Designing an antibody Fv against a BIG2 domain-containing protein

The target is a BIG2 domain-containing protein from Actinomycetes.

Target sequence: MRSDTESASTITVTGPKDPIAKGDHVTLTATGDQIGGDNTAPFTIPVADPASHVWTSSDPKVASVDRSTGALTAHRPGTVTVSVTSGGVTGSAQVVVQ

Starting heavy chain (HC) and light chain (LC), each numbered sequentially: VH: EVQLVQSGAEVKKPGASVKVSCKASGYTFTVGLMYWVRQAPGQGLEWIGEIAPPDGFANFNEKFKSRATLTVDTSTSTAYLELSSLRSEDTAVYYCARFSRDIYWGQGTLVTVSS VL: DIQMTQSPSSLSASVGDRVTITCKASQNVFNLVAWFQQKPGKAPKGLIRSTTTLLSGVPSRFSGSGSGTDFTLTISSLQPEDFATYYCQQEQDDPLTFGQGTKVEIK

Every structure and binding outcome here is a prediction, with no experimental measurement behind it.

Is predicted binding stronger or weaker with HC Asp55→Ser? Weaker. In the starting design, our first baseline, this CDR-H2 aspartate lies against target Ser64, Val65 and Asp66, hydrogen bonding to Ser64 and the Val65 backbone. Serine may be too short to make both bonds, although the candidate has no reliable modelled pose to confirm this. The aspartate stays.

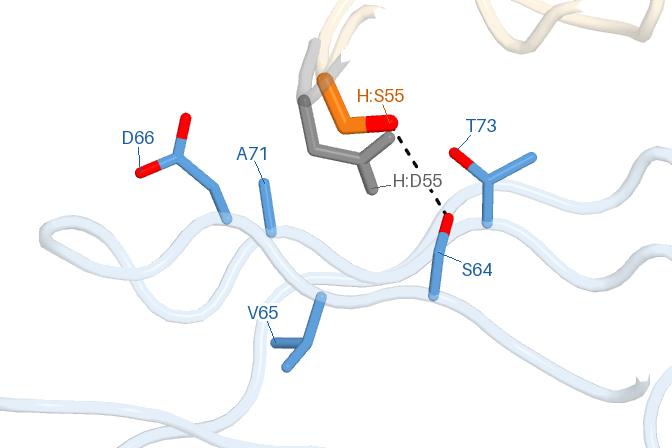
HC Asp55→Ser, with the old side chain in gray, the new one in orange, and target residues including Ser64, Val65 and Asp66 in blue. In every panel, a dashed line is a polar contact in that particular model; the text counts only contacts that most of the models share.

Would I regret ordering HC Phe57→Pro, going by the prediction? Probably; binding is expected to get much worse. The CDR-H2 phenylalanine rests against target Pro60, Lys61 and Ser64, whereas the proline candidate cannot be placed with confidence. Proline removes a broad aromatic surface and constrains the backbone, and either could matter. The mutation is dropped.

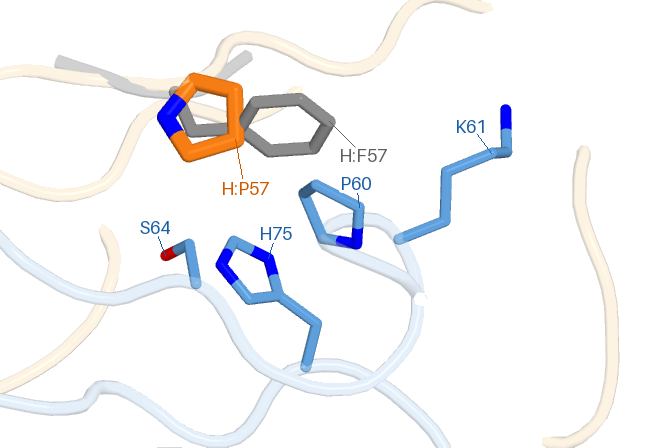
HC Phe57→Pro near target Pro60, Lys61 and Ser64, with the candidate laid onto the baseline pose.

Up, down or flat: where does LC Leu96→Lys send predicted binding? Sharply down. This CDR-L3 leucine touches target Arg76, so lysine plausibly brings one positive charge too close to another. No dependable pose emerges to check that inference, and the baseline stands.

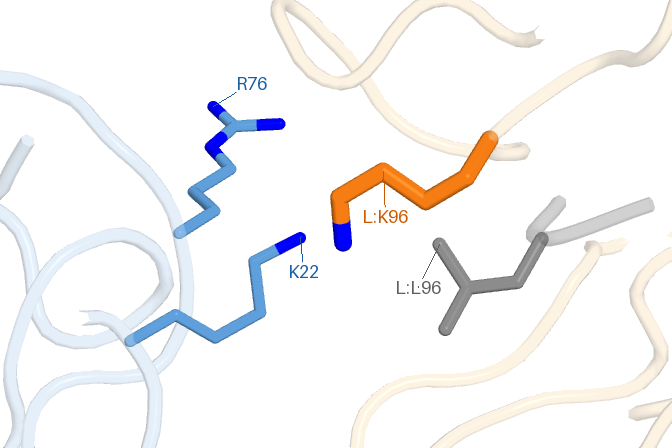
LC Leu96→Lys with target Lys22 and Arg76.

Pick the word for the modelled binding of HC Pro54→Tyr: stronger or weaker? Weaker. Both side chains touch target His25 from CDR-H2, but the contacts around them change. HC Leu33 loses target Thr73, HC Asp55 loses target Asp66 while bonding to Thr73, and HC Phe57 trades target Lys61 for His75. A new contact between HC Arg101 and target Ala21 does not make up the difference. The bulky ring may unsettle the fit of its neighbours, and proline is retained.

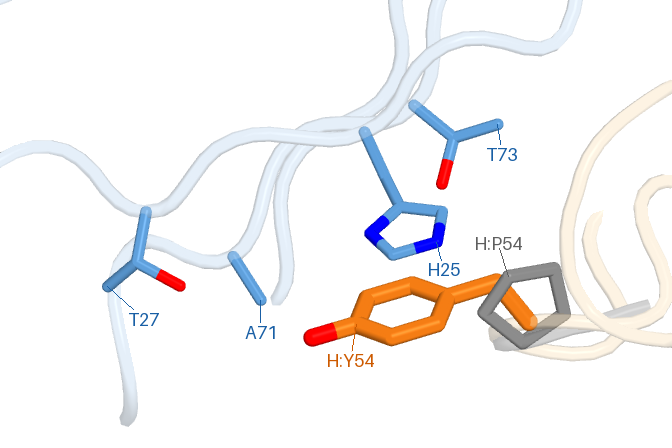
HC Pro54→Tyr near target His25, Ala71 and Thr73, with the baseline binder laid onto the new pose.

Is HC Phe99→Leu something I'd regret ordering? No, it greatly improves predicted binding. Phenylalanine at this CDR-H3 position only grazes target Gly23, while leucine settles against both Lys22 and Gly23, suggesting that the smaller, branched side chain fits this loop better. HC Glu50 also moves its salt bridge from target Arg76 to Lys22, and HC Asn59 gains a hydrogen bond to the target Lys61 backbone. In exchange, hydrogen bonds from HC Tyr35 to target Lys22 and HC Glu50 to target His75 disappear, and HC Lys65 approaches the like-charged target Lys61. This candidate becomes the baseline.

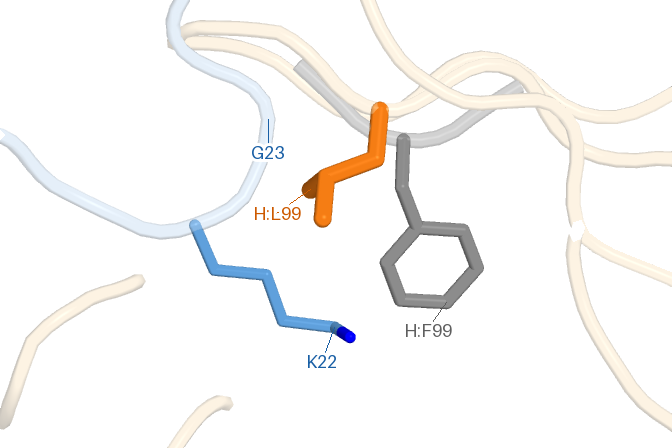
HC Phe99→Leu with target Lys22 and Gly23.

Answer with up, down or flat: how does HC Tyr35→Gly affect computed binding? Flat. The CDR-H1 tyrosine leans on target Lys22, and glycine keeps no steady contact. HC Gly32 gains a backbone-to-backbone hydrogen bond with target Gly23, while HC Val31, LC Leu32 and LC Leu96 lose touch with target His25, Gln98 and Lys22, respectively. The new bond may offset the losses, or the ring may contribute little. The baseline keeps its tyrosine.

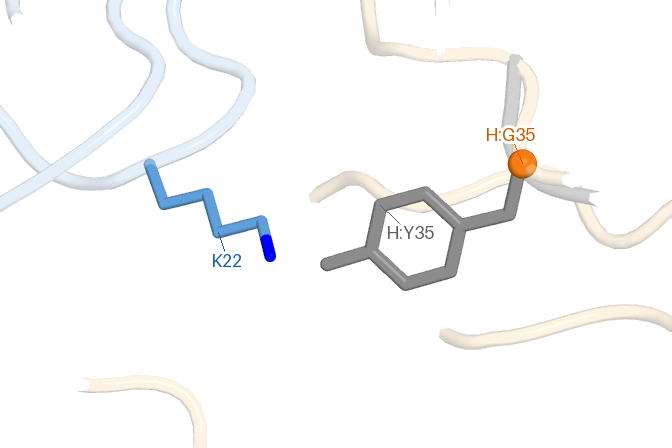
HC Tyr35→Gly beside target Lys22.

Should we expect stronger or weaker binding from HC Gly32→Ser + HC Ser100→Leu? Weaker. The CDR-H1 glycine skims target Gly23, His25 and Thr73, but serine holds no consistent contact. In CDR-H3, Ser100 lightly brushes target Lys22 and Gly23, and leucine brushes only Gly23. HC Leu33 also parts from target Thr73, and the light chain loses packing against target Lys22 and Gln98. The added bulk seems to disturb the fit, though neither mutation can be blamed separately. Both are dropped.

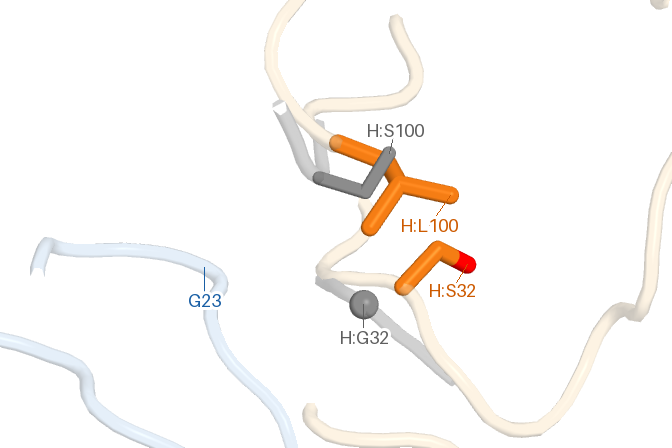
HC Gly32→Ser + HC Ser100→Leu with target Gly23.

Would ordering HC Phe57→Leu be cause for regret? Probably; modelled binding gets far worse. Leucine is hydrophobic like the ring it replaces against target Pro60, Lys61 and Ser64, yet the candidate finds no convincing pose. Since proline fares badly here too, the position appears to need the size or flat face of phenylalanine, beyond simple hydrophobicity. Phenylalanine stays.

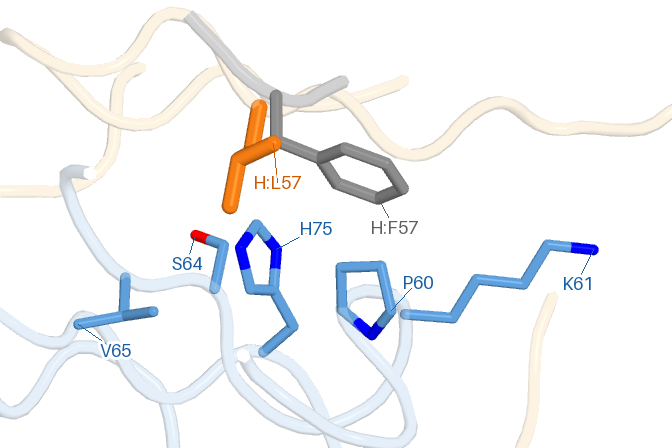
HC Phe57→Leu near target Pro60, Lys61 and Ser64, with the candidate overlaid on the baseline pose.

Does predicted binding go up, go down or stay flat with HC Pro54→Ser? Up. In the current baseline, proline makes only glancing contact with target His25, Asp66 and Thr73. Serine forms a hydrogen bond to Thr73, and the only loss elsewhere is the contact of LC Leu32 with target Gln98. A small side chain with a hydroxyl seems to suit this spot, where the much larger tyrosine does not. The new baseline carries HC Ser54 and HC Leu99.

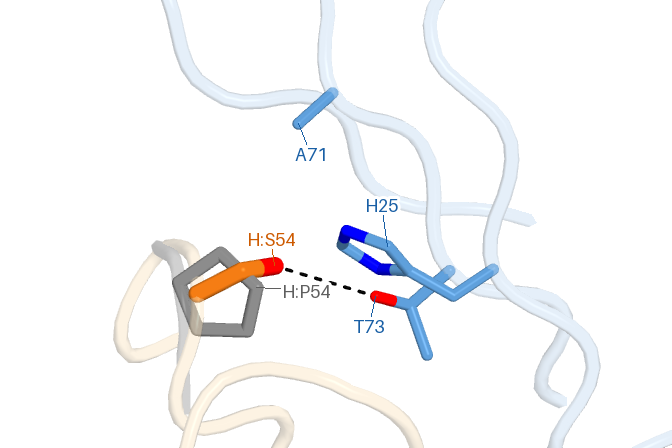
HC Pro54→Ser with target His25, Ala71 and Thr73.

Stronger or weaker: which describes the computed binding of HC Asp55→His? Much weaker. Histidine still lies against target Ser64, Val65 and Asp66 and still bonds to Ser64, but the hydrogen bond to the Val65 backbone is gone. Taken with the earlier serine result, this suggests that the compact carboxylate of aspartate is valuable because it can make both bonds at once. The baseline is unchanged.

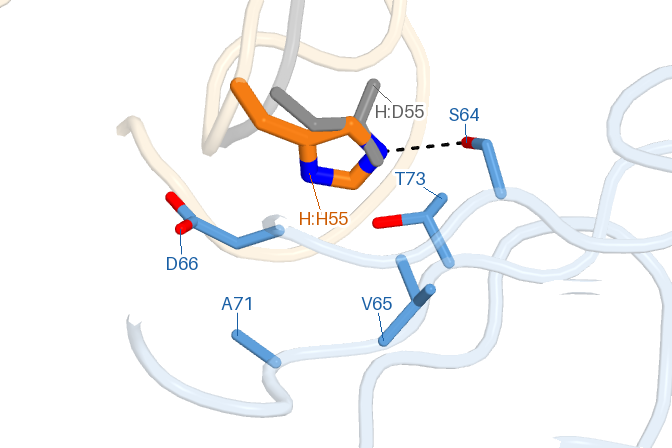
HC Asp55→His with target Ser64, Val65 and Asp66.

Would I be sorry to have ordered LC Leu96→Ile? Not really; predicted binding is essentially unchanged. By now the leucine has only a marginal contact with target Lys22, and isoleucine has the same. Swapping one aliphatic shape for another appears harmless at a position where lysine was costly. The baseline keeps leucine.

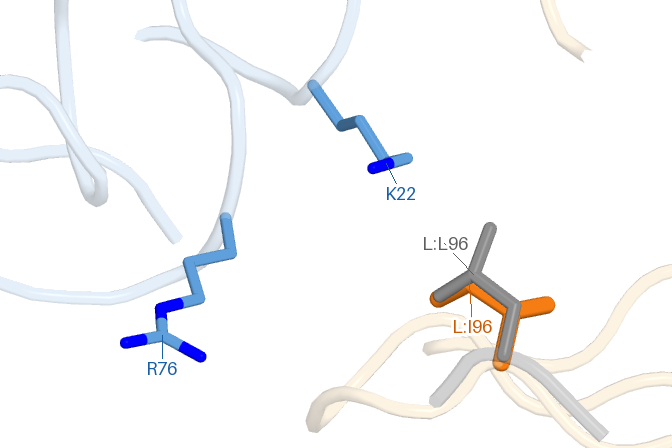
LC Leu96→Ile with target Lys22 and Arg76.

Up, down or flat: what does HC Glu50→Ser + HC Asn59→Ser do to modelled binding? Steeply down. In CDR-H2, Glu50 forms a salt bridge with target Lys22, while Asn59 rests on target Lys61 and hydrogen bonds to its backbone and to His75. Two short, neutral serines probably cannot sustain this network. The candidate has no trustworthy pose, and the loss cannot be divided between the mutations. Neither is kept.

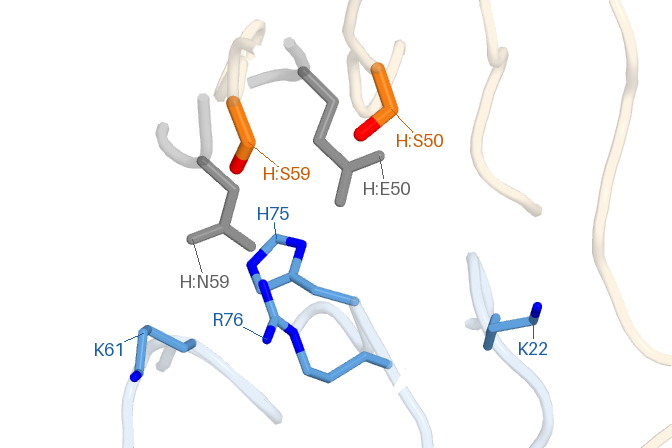
HC Glu50→Ser + HC Asn59→Ser with target Lys22, Lys61, His75 and Arg76.

Choose the word for the predicted binding of HC Glu50→Asp: stronger or weaker? Weaker. The shorter acid pairs with target Arg76 instead of Lys22. HC Asn59 loses both its packing and its backbone hydrogen bond at target Lys61, although HC Tyr35 gains a bond to target Lys22 and HC Phe57 reaches target His75. Negative charge alone seems insufficient, and the extra reach of glutamate may be what supports the better arrangement. Glutamate remains.

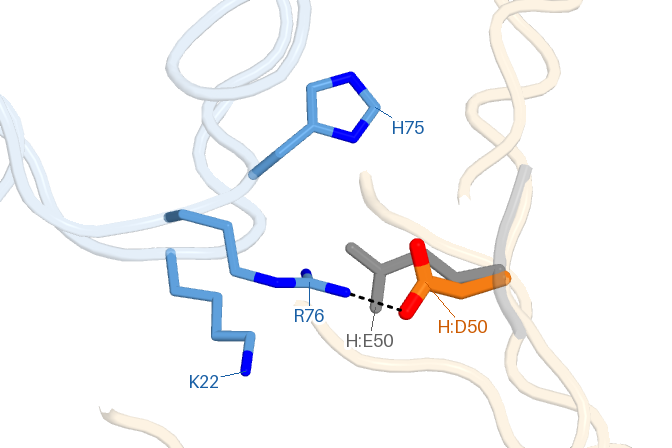
HC Glu50→Asp with target Lys22, His75 and Arg76.

Is HC Ser54→Leu an order I'd regret? Probably; computed binding gets worse. Leucine touches target Ala71 but gives up the hydrogen bond to Thr73. Next door, HC Asp55 loses its packing against target Ser64, Val65 and Asp66, while HC Phe57 and LC Leu32 pick up target His75 and Gln98. As with tyrosine, bulk at position 54 appears to displace a useful neighbour. Serine is retained.

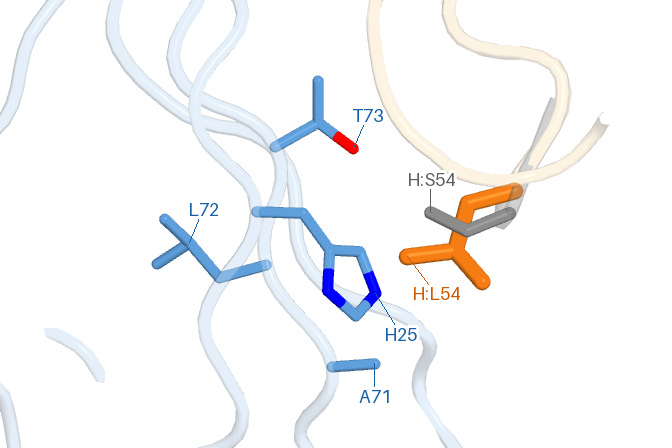
HC Ser54→Leu with target His25, Ala71 and Thr73.

Answer up, down or flat: how does expected binding respond to HC Gly32→Leu? Far down. Glycine sits just within reach of target Gly23, His25 and Thr73, and with leucine the complex cannot be modelled reliably. There may be no room for a side chain, or the loop may need a backbone shape that glycine adopts most easily. Either reading fits the earlier pair that put serine here. Glycine stays.

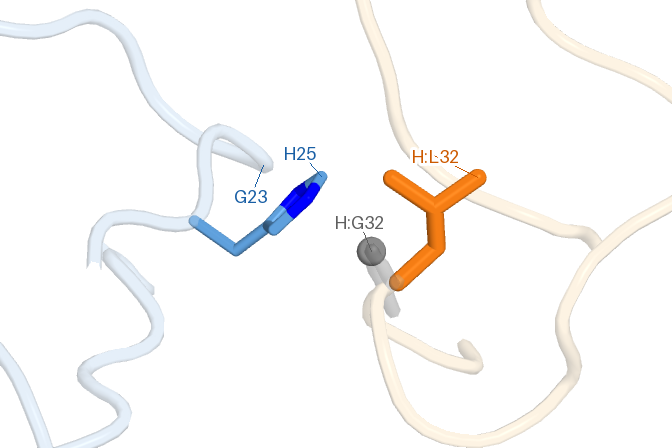
HC Gly32→Leu with target Gly23 and His25.

Is HC Leu99→Glu predicted to make binding stronger or weaker? Weaker. Glutamate keeps contact with target Lys22 and adds a salt bridge to it, as does LC Glu91, but the packing against target Gly23 is gone. HC Tyr35 also leaves target Lys22, and HC Ser54 and HC Asn59 lose their hydrogen bonds to target Thr73 and Lys61. Crowding another acid around one lysine may cost more in desolvation and fit than the salt bridges return. Leucine remains in the baseline.

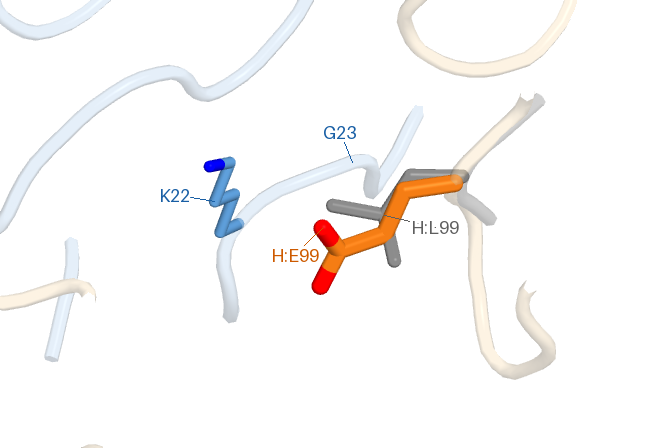
HC Leu99→Glu with target Lys22 and Gly23.

Would I regret ordering HC Asn59→Leu? Not really; modelled binding is about the same. Leucine gives up the hydrogen bonds to target His75 and the Lys61 backbone but lies against both residues. The HC Thr30 backbone gains a bond to target His25, HC Phe57 touches target His75, and HC Lys65 is no longer close to target Lys61. These gains plausibly balance the lost bonds. With no clear benefit, asparagine stays.

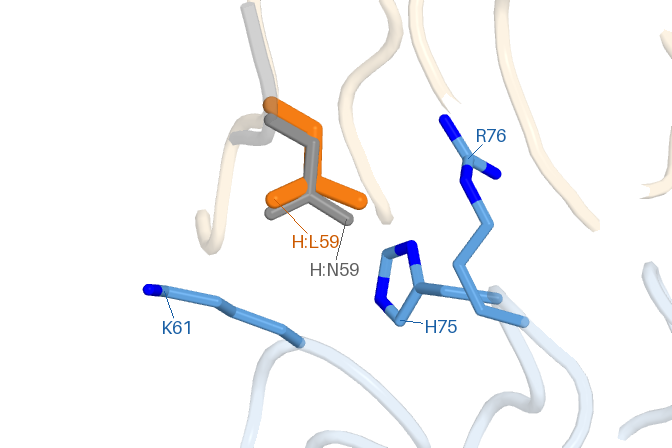
HC Asn59→Leu with target Lys61, His75 and Arg76.

Up, down or flat: where does predicted binding go with LC Asp94→Phe + LC Leu96→Ile? Up. The CDR-L3 aspartate touches target Arg76 and forms a salt bridge with it, whereas phenylalanine lies against both His75 and Arg76, whose flat groups can suit an aromatic ring. Isoleucine, like leucine, only grazes target Lys22, and the close approach of HC Lys65 to target Lys61 disappears. Because isoleucine alone makes little difference on this same baseline, phenylalanine is the likely source of the gain. Both mutations are carried forward.

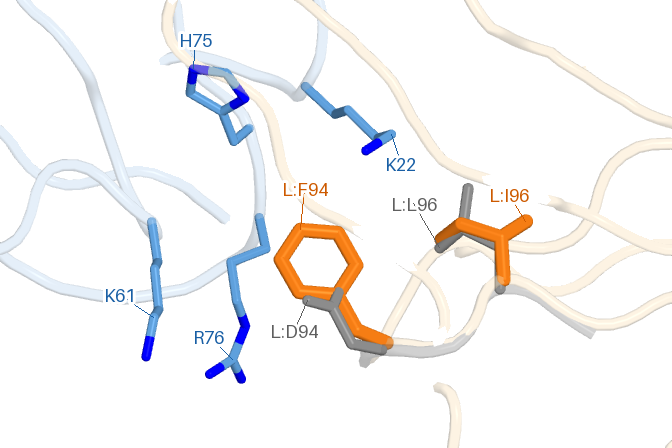
LC Asp94→Phe + LC Leu96→Ile with target Lys22, Lys61, His75 and Arg76.

The best design overall carries HC Pro54→Ser + HC Phe99→Leu + LC Asp94→Phe + LC Leu96→Ile. It is predicted to bind far better than the start, and its interface is modelled with confidence.

Final sequences: VH: EVQLVQSGAEVKKPGASVKVSCKASGYTFTVGLMYWVRQAPGQGLEWIGEIAPSDGFANFNEKFKSRATLTVDTSTSTAYLELSSLRSEDTAVYYCARLSRDIYWGQGTLVTVSS VL: DIQMTQSPSSLSASVGDRVTITCKASQNVFNLVAWFQQKPGKAPKGLIRSTTTLLSGVPSRFSGSGSGTDFTLTISSLQPEDFATYYCQQEQDFPITFGQGTKVEIK

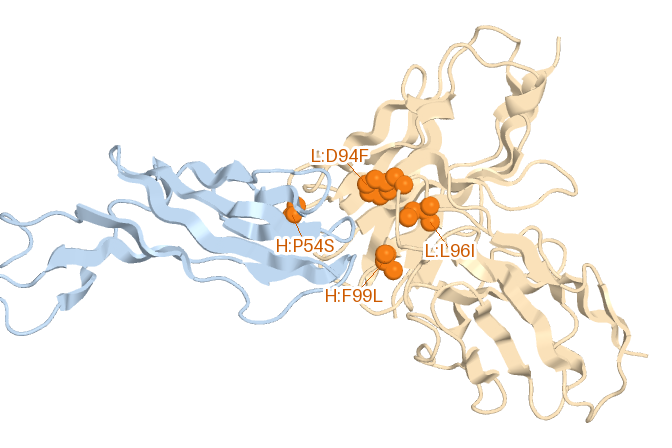
The whole final complex, with the target in pale blue, the binder in pale orange, and side chains that differ from the start as orange spheres.

The predictions favor a binder that holds this target largely through CDR-H2. They call for aspartate at HC 55 to bond with target Ser64 and the Val65 backbone, phenylalanine at HC 57 to cover target Pro60, Lys61 and Ser64, and a small hydrogen-bonding serine at HC 54 to meet target Thr73. Around target Lys22 and Gly23, they prefer leucine at HC 99, the long acidic side chain of HC Glu50, and glycine at HC 32. Against target His75 and Arg76, an aromatic ring at LC 94 appears to do better than an acid. HC 35 and HC 59 are more forgiving, and LC 96 accepts either leucine or isoleucine.

The same predictions argue against bulk at HC 32 or HC 54, replacing HC Asp55 or HC Phe57, shortening HC Glu50, and placing a positive charge at LC 96. They also discourage an acid at HC 99, where an added salt bridge comes with lost packing and hydrogen bonds.